# Shaping a nanobody to a bacterial DUF721 domain

The surface this nanobody covers on a bacterial DUF721 domain-containing protein has two parts: a helical patch rich in leucine, alanine and valine, and an exposed β-strand edge with charged side chains along it. Nothing here was tested in an assay, so all structures and binding effects are model predictions.

Target sequence: MRSLRELLERAAPPGVLEAARVLQAWEKVAGEDGLRADAEYRSGRLVLSASTSADAQELALRSESLRRRVNQHLGAEVVRELRVRSGTAR

Starting nanobody: QVQLVESGGGSVQAGGSLRLSCAASGVTFSIFNMGWFRQAPGKQREFVAAIDWSDGSPYYADSVKGRFTITRDNAKNTMYLQMDSLKPEDTAVYYCNALILDRGGALHQYWGQGTQVTVSS

Predicted complex (target, then binder):
């Protein structure tokens, strides 16, 4: 069995593994809501980059709900902050 | 800025083949891995295949193992997905994905716009 999870866990430094797991959890939450955004993660901070200002405003208004759902998928309070960039920052 | 551009999608009959390409541009950091996901109408996006950029090791979802082959050209920051023995169940929009590690330790995830693959029975 060779899955995306196995790839991300193989030979990855601990901080990179955490980031990969966070981004994977974000993709599940995004898929549930039909959202598309590029993302980056480091040390408890998840940053989402929306392509338009309207999408960025929507994500920002929902940021605490999205953060909780990402953490629910992770089973722990891994993401401590969720930030959203405007549509010009892609 | 990083951009992922997919190409090679199209329509084929069951049993046919297609080859997808994804070129990454604007990469100023290290590519950690690249891969393919797909999304059929009414379904969530699912993993298809990925390649570890450091050594070229491939990884596949069970549903495509033995039929799909992922490769890369490290010098061109391009990956390829050879899709053989295609089935109607493979019909989906295929998205290129890249994980890029910057020097500050942040992991960045980027998506392409997607390319349609349609397999007729």
């Amino acid at each position: 069995m060779r899955s995306l999870r196995e790839l991300l866990e193989r030979a990855a430094p601990p901080g990179v593994l955490e980031a990969a797991r966070v981004l994977q959890a974000w993709e599940k939450v995004a898929g549930e809501d039909g959202l598309r955004a590029d993302a980056e993660y480091r040390s408890g901070r998840l940053v989402l980059s929306a392509s338009t200002s309207a999408d960025a405003q929507e994500l920002a208004l929902r940021s605490e709900s999205l953060r909780r759902r990402v953490n629910q998928h992770l089973g722990a309070e891994v993401v401590r902050e969720l930030r959203v960039r405007s549509g010009t920052a892609r | 800025q990083v951009q992922l551009v997919e190409s090679g999608g199209g329509s084929v009959q069951a049993g046919g083949s297609l080859r997808l390409s994804c070129a990454a541009s604007g990469v100023t950091f290290s590519i950690f891995n690249m891969g393919w996901f797909r999304q059929a109408p009414g379904k969530q996006r699912e993993f298809v295949a990925a390649i570890d950029w450091s050594d070229g090791s491939p990884y596949y979802a069970d549903s495509v193992k033995g039929r799909f082959t992922i490769t890369r050209d490290n010098a061109k920051n391009t990956m390829y997905l050879q899709m053989d023995s295609l089935k109607p169940e493979d019909t989906a929009v295929y998205y290129c994905n890249a994980l890029i590690l910057d020097r500050g330790g942040a992991l960045h995830q980027y998506w392409g716009q997607g390319t349609q693959v349609t397999v007729s029975s």

Residues are numbered sequentially along each chain, not by an antibody scheme. At the start, the binder's CDR1, CDR2 and framework cover target L4, L7 and V16, while its CDR3 pairs with the target strand through backbone hydrogen bonds to A39 and Y41. Each step substitutes binder residues in the running best, initially the starting design, and is compared with it.

## Step 1: Y59I + L107I

With Y59I + L107I, predicted affinity is much lower. In the starting design, CDR2 residue Y59 lies against target R2, E6 and L7. CDR3 residue L107 contacts target A19, A20 and L23 while its backbone pairs with Y41. The variant has no reliable placement on the target, so neither isoleucine can be singled out.

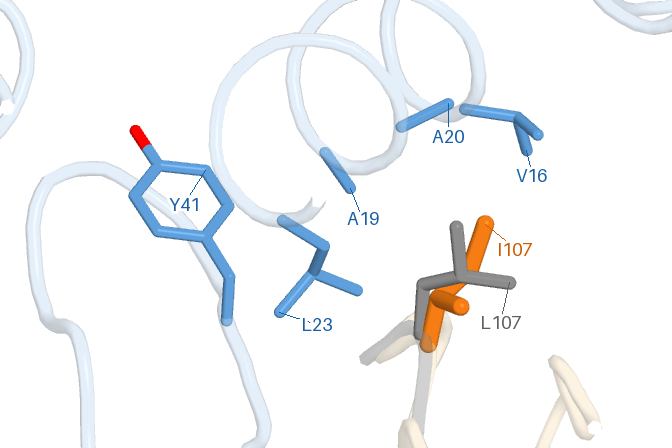
L107I near target V16, A19, A20, L23 and Y41, with the old side chain gray, the new one orange and target residues blue. Throughout, dashed lines are the polar contacts of just the one model drawn; only those that persist from model to model count as bonds in the text.

## Step 2: F32L + G104N + L107F

Predicted affinity is lower for F32L + G104N + L107F. In CDR1, F32 rests on target V16, whereas leucine only grazes P13. N104 keeps the backbone hydrogen bond to target R42. F107 still pairs with target Y41 but trades A20 and L23 for G15 and V16, and binder L101 loses V16. The hydrophobic contacts seem to rearrange into a poorer fit.

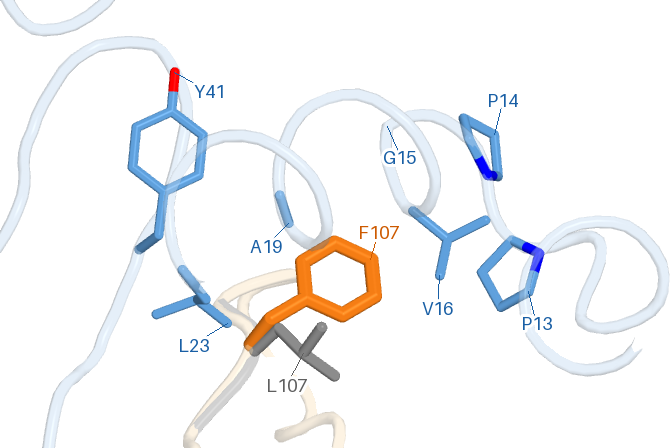
L107F beside target G15, V16, A19, L23 and Y41.

## Step 3: D52I + Y59G

D52I + Y59G gives higher predicted affinity and becomes the running best. D52 in CDR2 holds a carboxylate against the nonpolar target L7, while isoleucine offers hydrocarbon and also reaches A11. Glycine at 59 gives up nearly all of the tyrosine's contacts, and binder F32 gains target L8 and A11. A better hydrophobic match to the helix is a plausible cause, though the two substitutions are not separated.

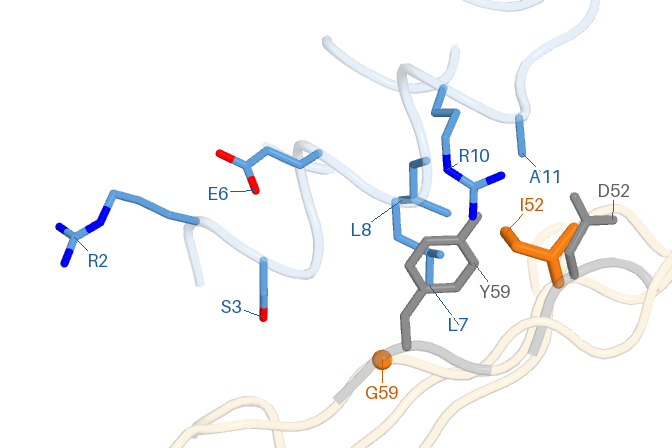
Y59G and D52I along target R2, E6, L7, L8 and A11.

## Step 4: L107F + Q109L

L107F + Q109L leaves predicted affinity far lower. In the running best, both CDR3 residues touch target L23 and hydrogen-bond to the strand's backbone, L107 at Y41 and Q109 at A39. The variant cannot be positioned with confidence. Extra bulk at 107 or the loss of the amide at 109 may disturb this pairing.

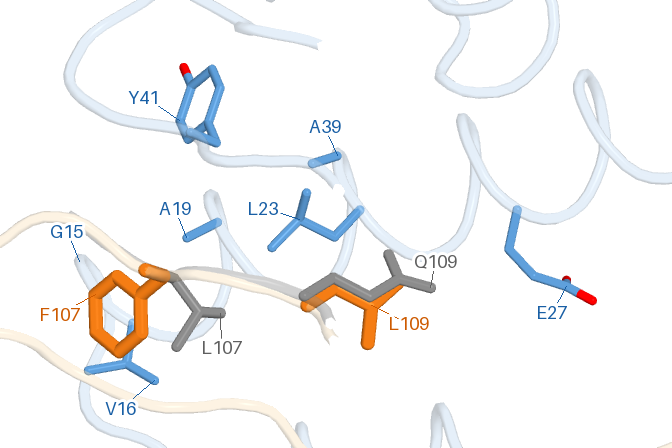
L107F and Q109L near target V16, A19, L23, E27, A39 and Y41.

## Step 5: G104Y + G105L + L107W

For G104Y + G105L + L107W, predicted affinity is again much lower. The two CDR3 glycines sit by target R42, G104 forming a backbone hydrogen bond to it, and L107 faces the helix. No dependable complex emerges. Glycine permits turns that other residues resist, so the larger side chains may strain the loop or crowd the target.

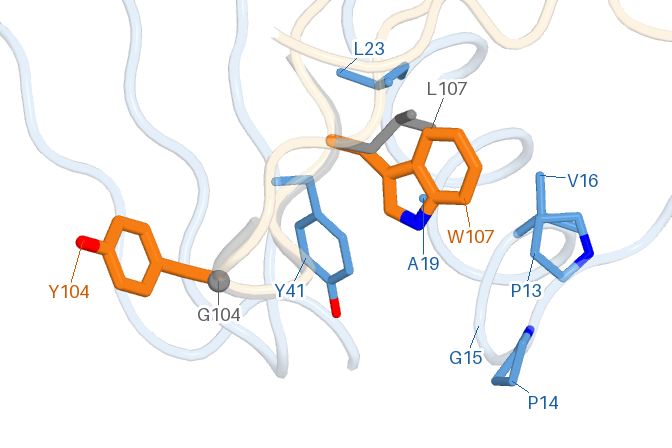
L107W and G104Y near target P13, V16, A19, L23 and Y41.

## Step 6: G59N + L101Q + A106V

Predicted affinity is sharply lower with G59N + L101Q + A106V. Beforehand, G59 skims target L7, and in CDR3, L101 covers target V16 and A106 leans on R42. Glutamine would put a polar group against a nonpolar patch, but the variant's placement is too uncertain to confirm that explanation.

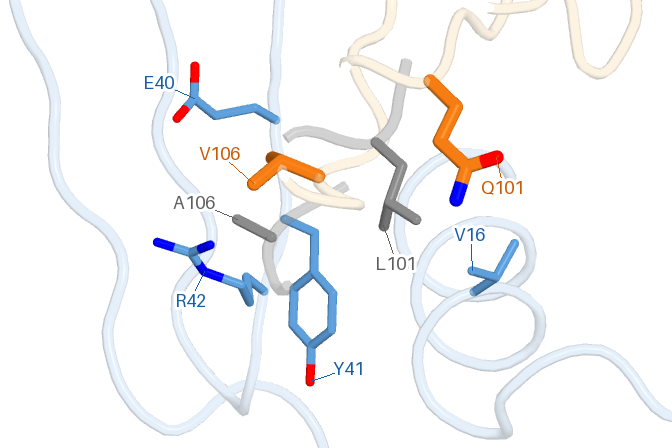
A106V and L101Q near target V16, E40, Y41 and R42.

## Step 7: H108I + Q109F

H108I + Q109F also has far lower predicted affinity. In CDR3, H108 lies against target E40 and Q109 against L23 and A39. The replacements remove polar groups close to the target's glutamates, which may be a poor match, although there is no trustworthy pose to inspect.

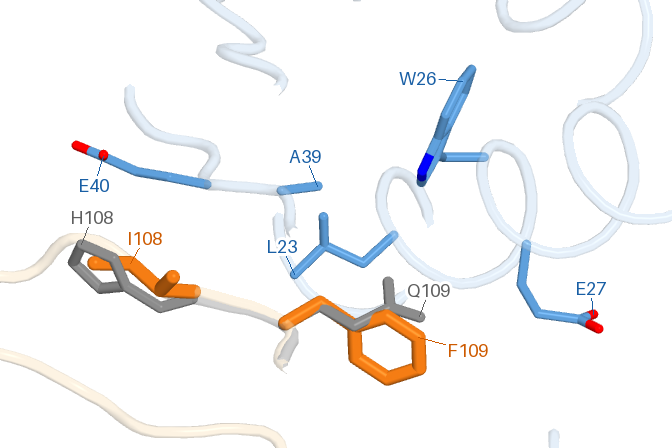
Q109F and H108I, overlaid on the earlier design's pose, near target L23, W26, E27, A39 and E40.

## Step 8: L107V + Y110N

With L107V + Y110N, predicted affinity is higher, and both substitutions join the running best. Valine, which suits β-strands, lets go of target A20 and L23 but keeps V16, A19 and the backbone pairing with Y41. At CDR3 position 110, tyrosine simply touches target D38, whereas asparagine also hydrogen-bonds to it.

Further hydrogen bonds appear from binder Q109 and W111 to target E27, and from framework Q39 to target R36. The smaller side chains may let this region settle into a better polar fit.

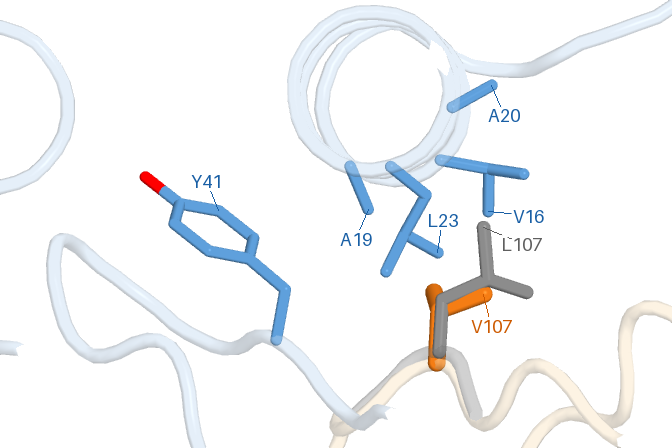
L107V facing target V16, A19, A20, L23 and Y41.

## Step 9: N33S + I52V + A106G

N33S + I52V + A106G yields higher predicted affinity and is carried forward as the running best. N33 in CDR1 only brushes target L4 and L8, and serine makes no lasting contact. V52 retains target L7 and A11, while G106, like the alanine, stays in slight contact with the strand. All three residues shrink, but the contacts do not explain the gain.

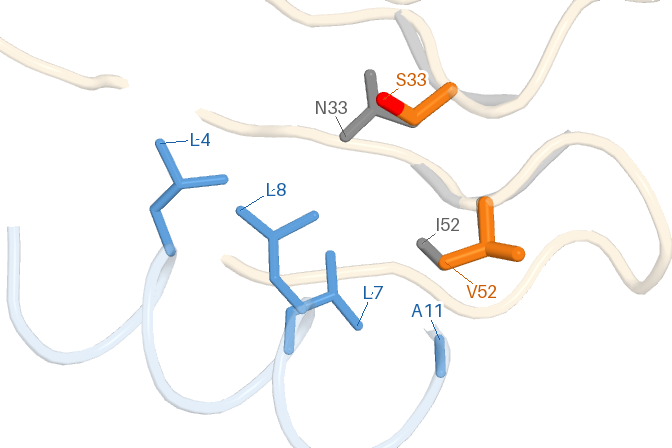
I52V and N33S near target L4, L7, L8 and A11.

## Step 10: G59M + L101K

Predicted affinity is much lower for G59M + L101K. Methionine reaches target R2, S3 and L7, far more than glycine does, so added contact is no guarantee of improvement. Lysine still touches target V16 but brings a charge to a nonpolar site, a possible cost. Binder Q39 also loses its hydrogen bond to target R36.

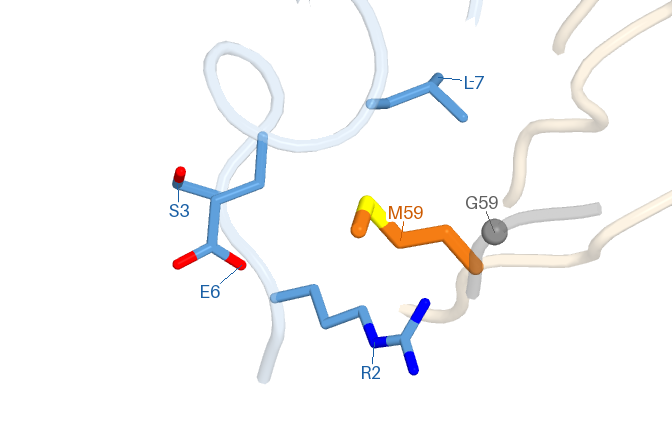
G59M beside target R2, S3, E6 and L7.

## Step 11: V52A + G104S

V52A + G104S results in far lower predicted affinity. Valine covers target L7 and A11, but alanine scarcely reaches L7, suggesting that it is too short for this site. Serine at 104 touches target R42 as lightly as glycine does, though it could restrict the loop. The bond from binder Q39 to target R36 is lost again.

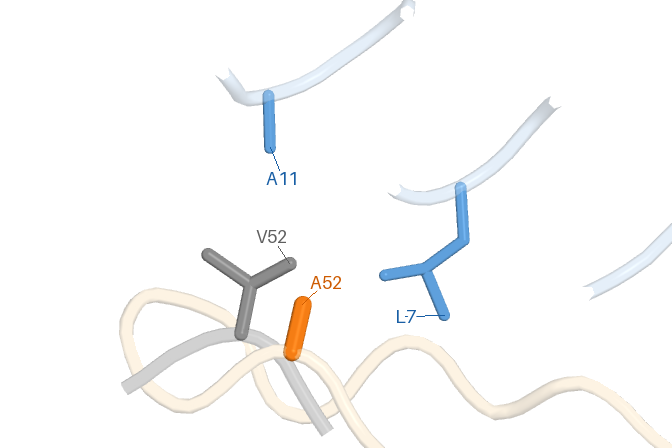
V52A opposite target L7 and A11.

## Step 12: L101F + Q109N

With L101F + Q109N, predicted affinity is much lower. F101 still meets target V16, and N109 preserves the contact with target L23, the hydrogen bond to E27 and the pairing with A39. Binder Q39 loses target R36, but other polar contacts form, so the contacts leave the size of the drop unexplained.

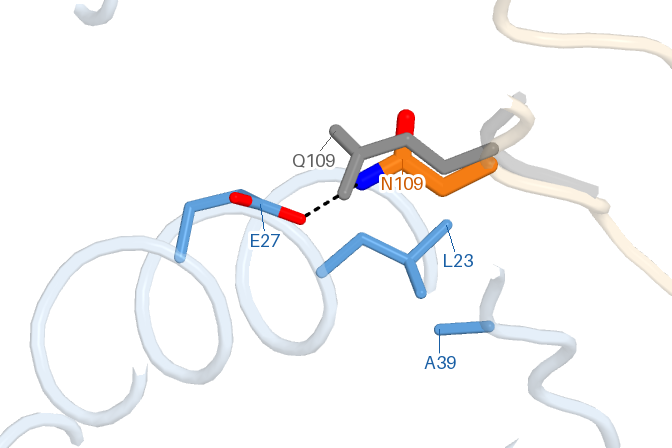
Q109N among target L23, E27 and A39.

## Step 13: G59Y + L101T + N110Y

G59Y + L101T + N110Y has lower predicted affinity. The restored Y59 lies on target L7, while binder V52 loses target A11. Threonine hardly reaches target V16, which leucine covers, and Y110 touches target D38 without asparagine's hydrogen bond. Any of these losses could contribute.

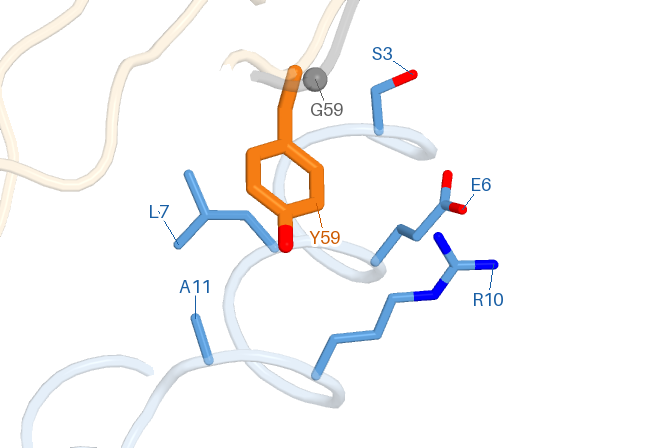
G59Y along target S3, E6, L7, R10 and A11.

## Step 14: G104Y + V107F

Predicted affinity is far lower with G104Y + V107F. Locally little seems amiss: Y104 gains a backbone hydrogen bond to target R42, and F107 adds target V16 while keeping A19 and Y41. Farther away, binder Q109 and W111 lose their hydrogen bonds to target E27, and Q39 loses its bond to R36. The rings may shift the binder enough to break this network.

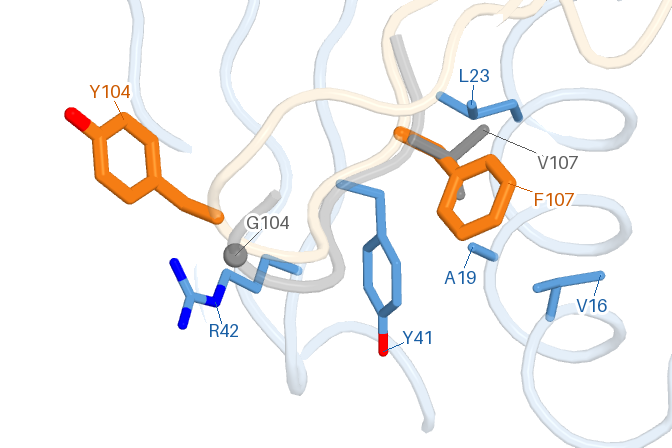
V107F and G104Y near target V16, A19, L23, Y41 and R42.

## Step 15: G106S + N110Y

For G106S + N110Y, predicted affinity is lower. Serine makes fuller contact with target R42 than glycine does. Tyrosine, however, gives up the hydrogen bond to target D38 and only grazes it, and binder W111 loses its backbone bond to that residue. As in step 13, the result is consistent with D38 favoring an amide partner.

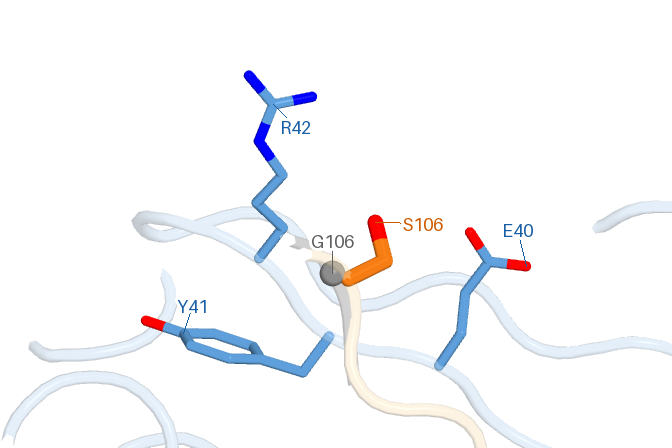
G106S beside target E40, Y41 and R42.

## Step 16: F32Y + S57I

F32Y + S57I gives lower predicted affinity. Y32 keeps target A12 and V16, trades A11 for L8 and hydrogen-bonds to L8's backbone. In CDR2, S57 lightly touches target L7, while isoleucine contacts R10. The binder's hydrogen bonds from Q109 and W111 to target E27, and from Q39 to R36, disappear, which may outweigh the new contacts.

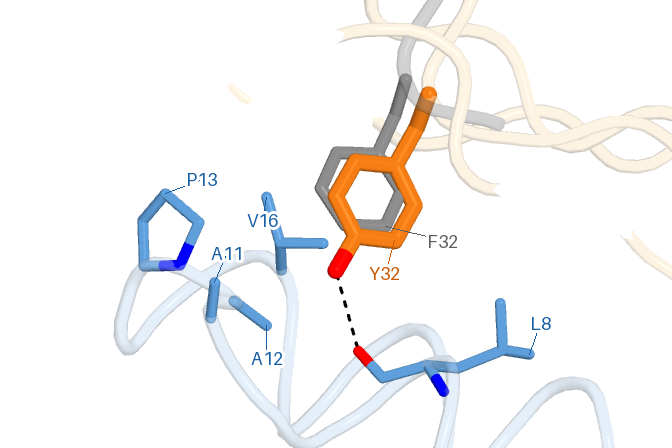
F32Y near target L8, A11, A12, P13 and V16.

## What this target wants from a binder

The best design overall comes from step 9. It differs from the start by N33S + D52V + Y59G + A106G + L107V + Y110N, and has much higher predicted affinity and a confidently modelled interface.

Final nanobody: QVQLVESGGGSVQAGGSLRLSCAASGVTFSIFSMGWFRQAPGKQREFVAAIVWSDGSPGYADSVKGRFTITRDNAKNTMYLQMDSLKPEDTAVYYCNALILDRGGGVHQNWGQGTQVTVSS

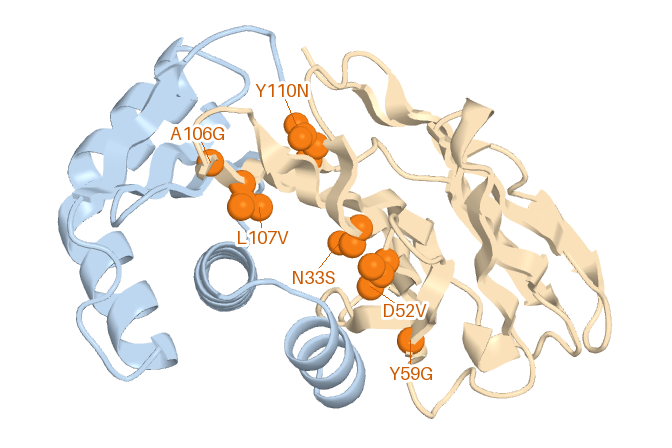
The final complex, with the target pale blue, the binder pale orange and side chains that differ from the start as orange spheres.

Substitutions always come in groups here, so preferences at single positions are inferences. On the helical patch, the predictions favor well-fitted nonpolar side chains: binder F37 and F47 on target L4, valine or isoleucine at 52 on L7 and A11, F32 on A11, A12 and V16, and L101 on V16.

Along the strand, they favor backbone pairing from binder 107 and 109 to target Y41 and A39, with a compact valine at 107. Target E27, D38 and R36 are best served by hydrogen-bonding partners: binder Q109 and W111 for E27, N110 for D38, and Q39 and Y95 for R36. Glycine is favored at binder 59 and 104–106.

The predictions argue against aromatic rings at binder 107, replacing L101 or Q109, shortening 52 to alanine, and adding contacts at the expense of the hydrogen bonds to target E27, R36 and D38.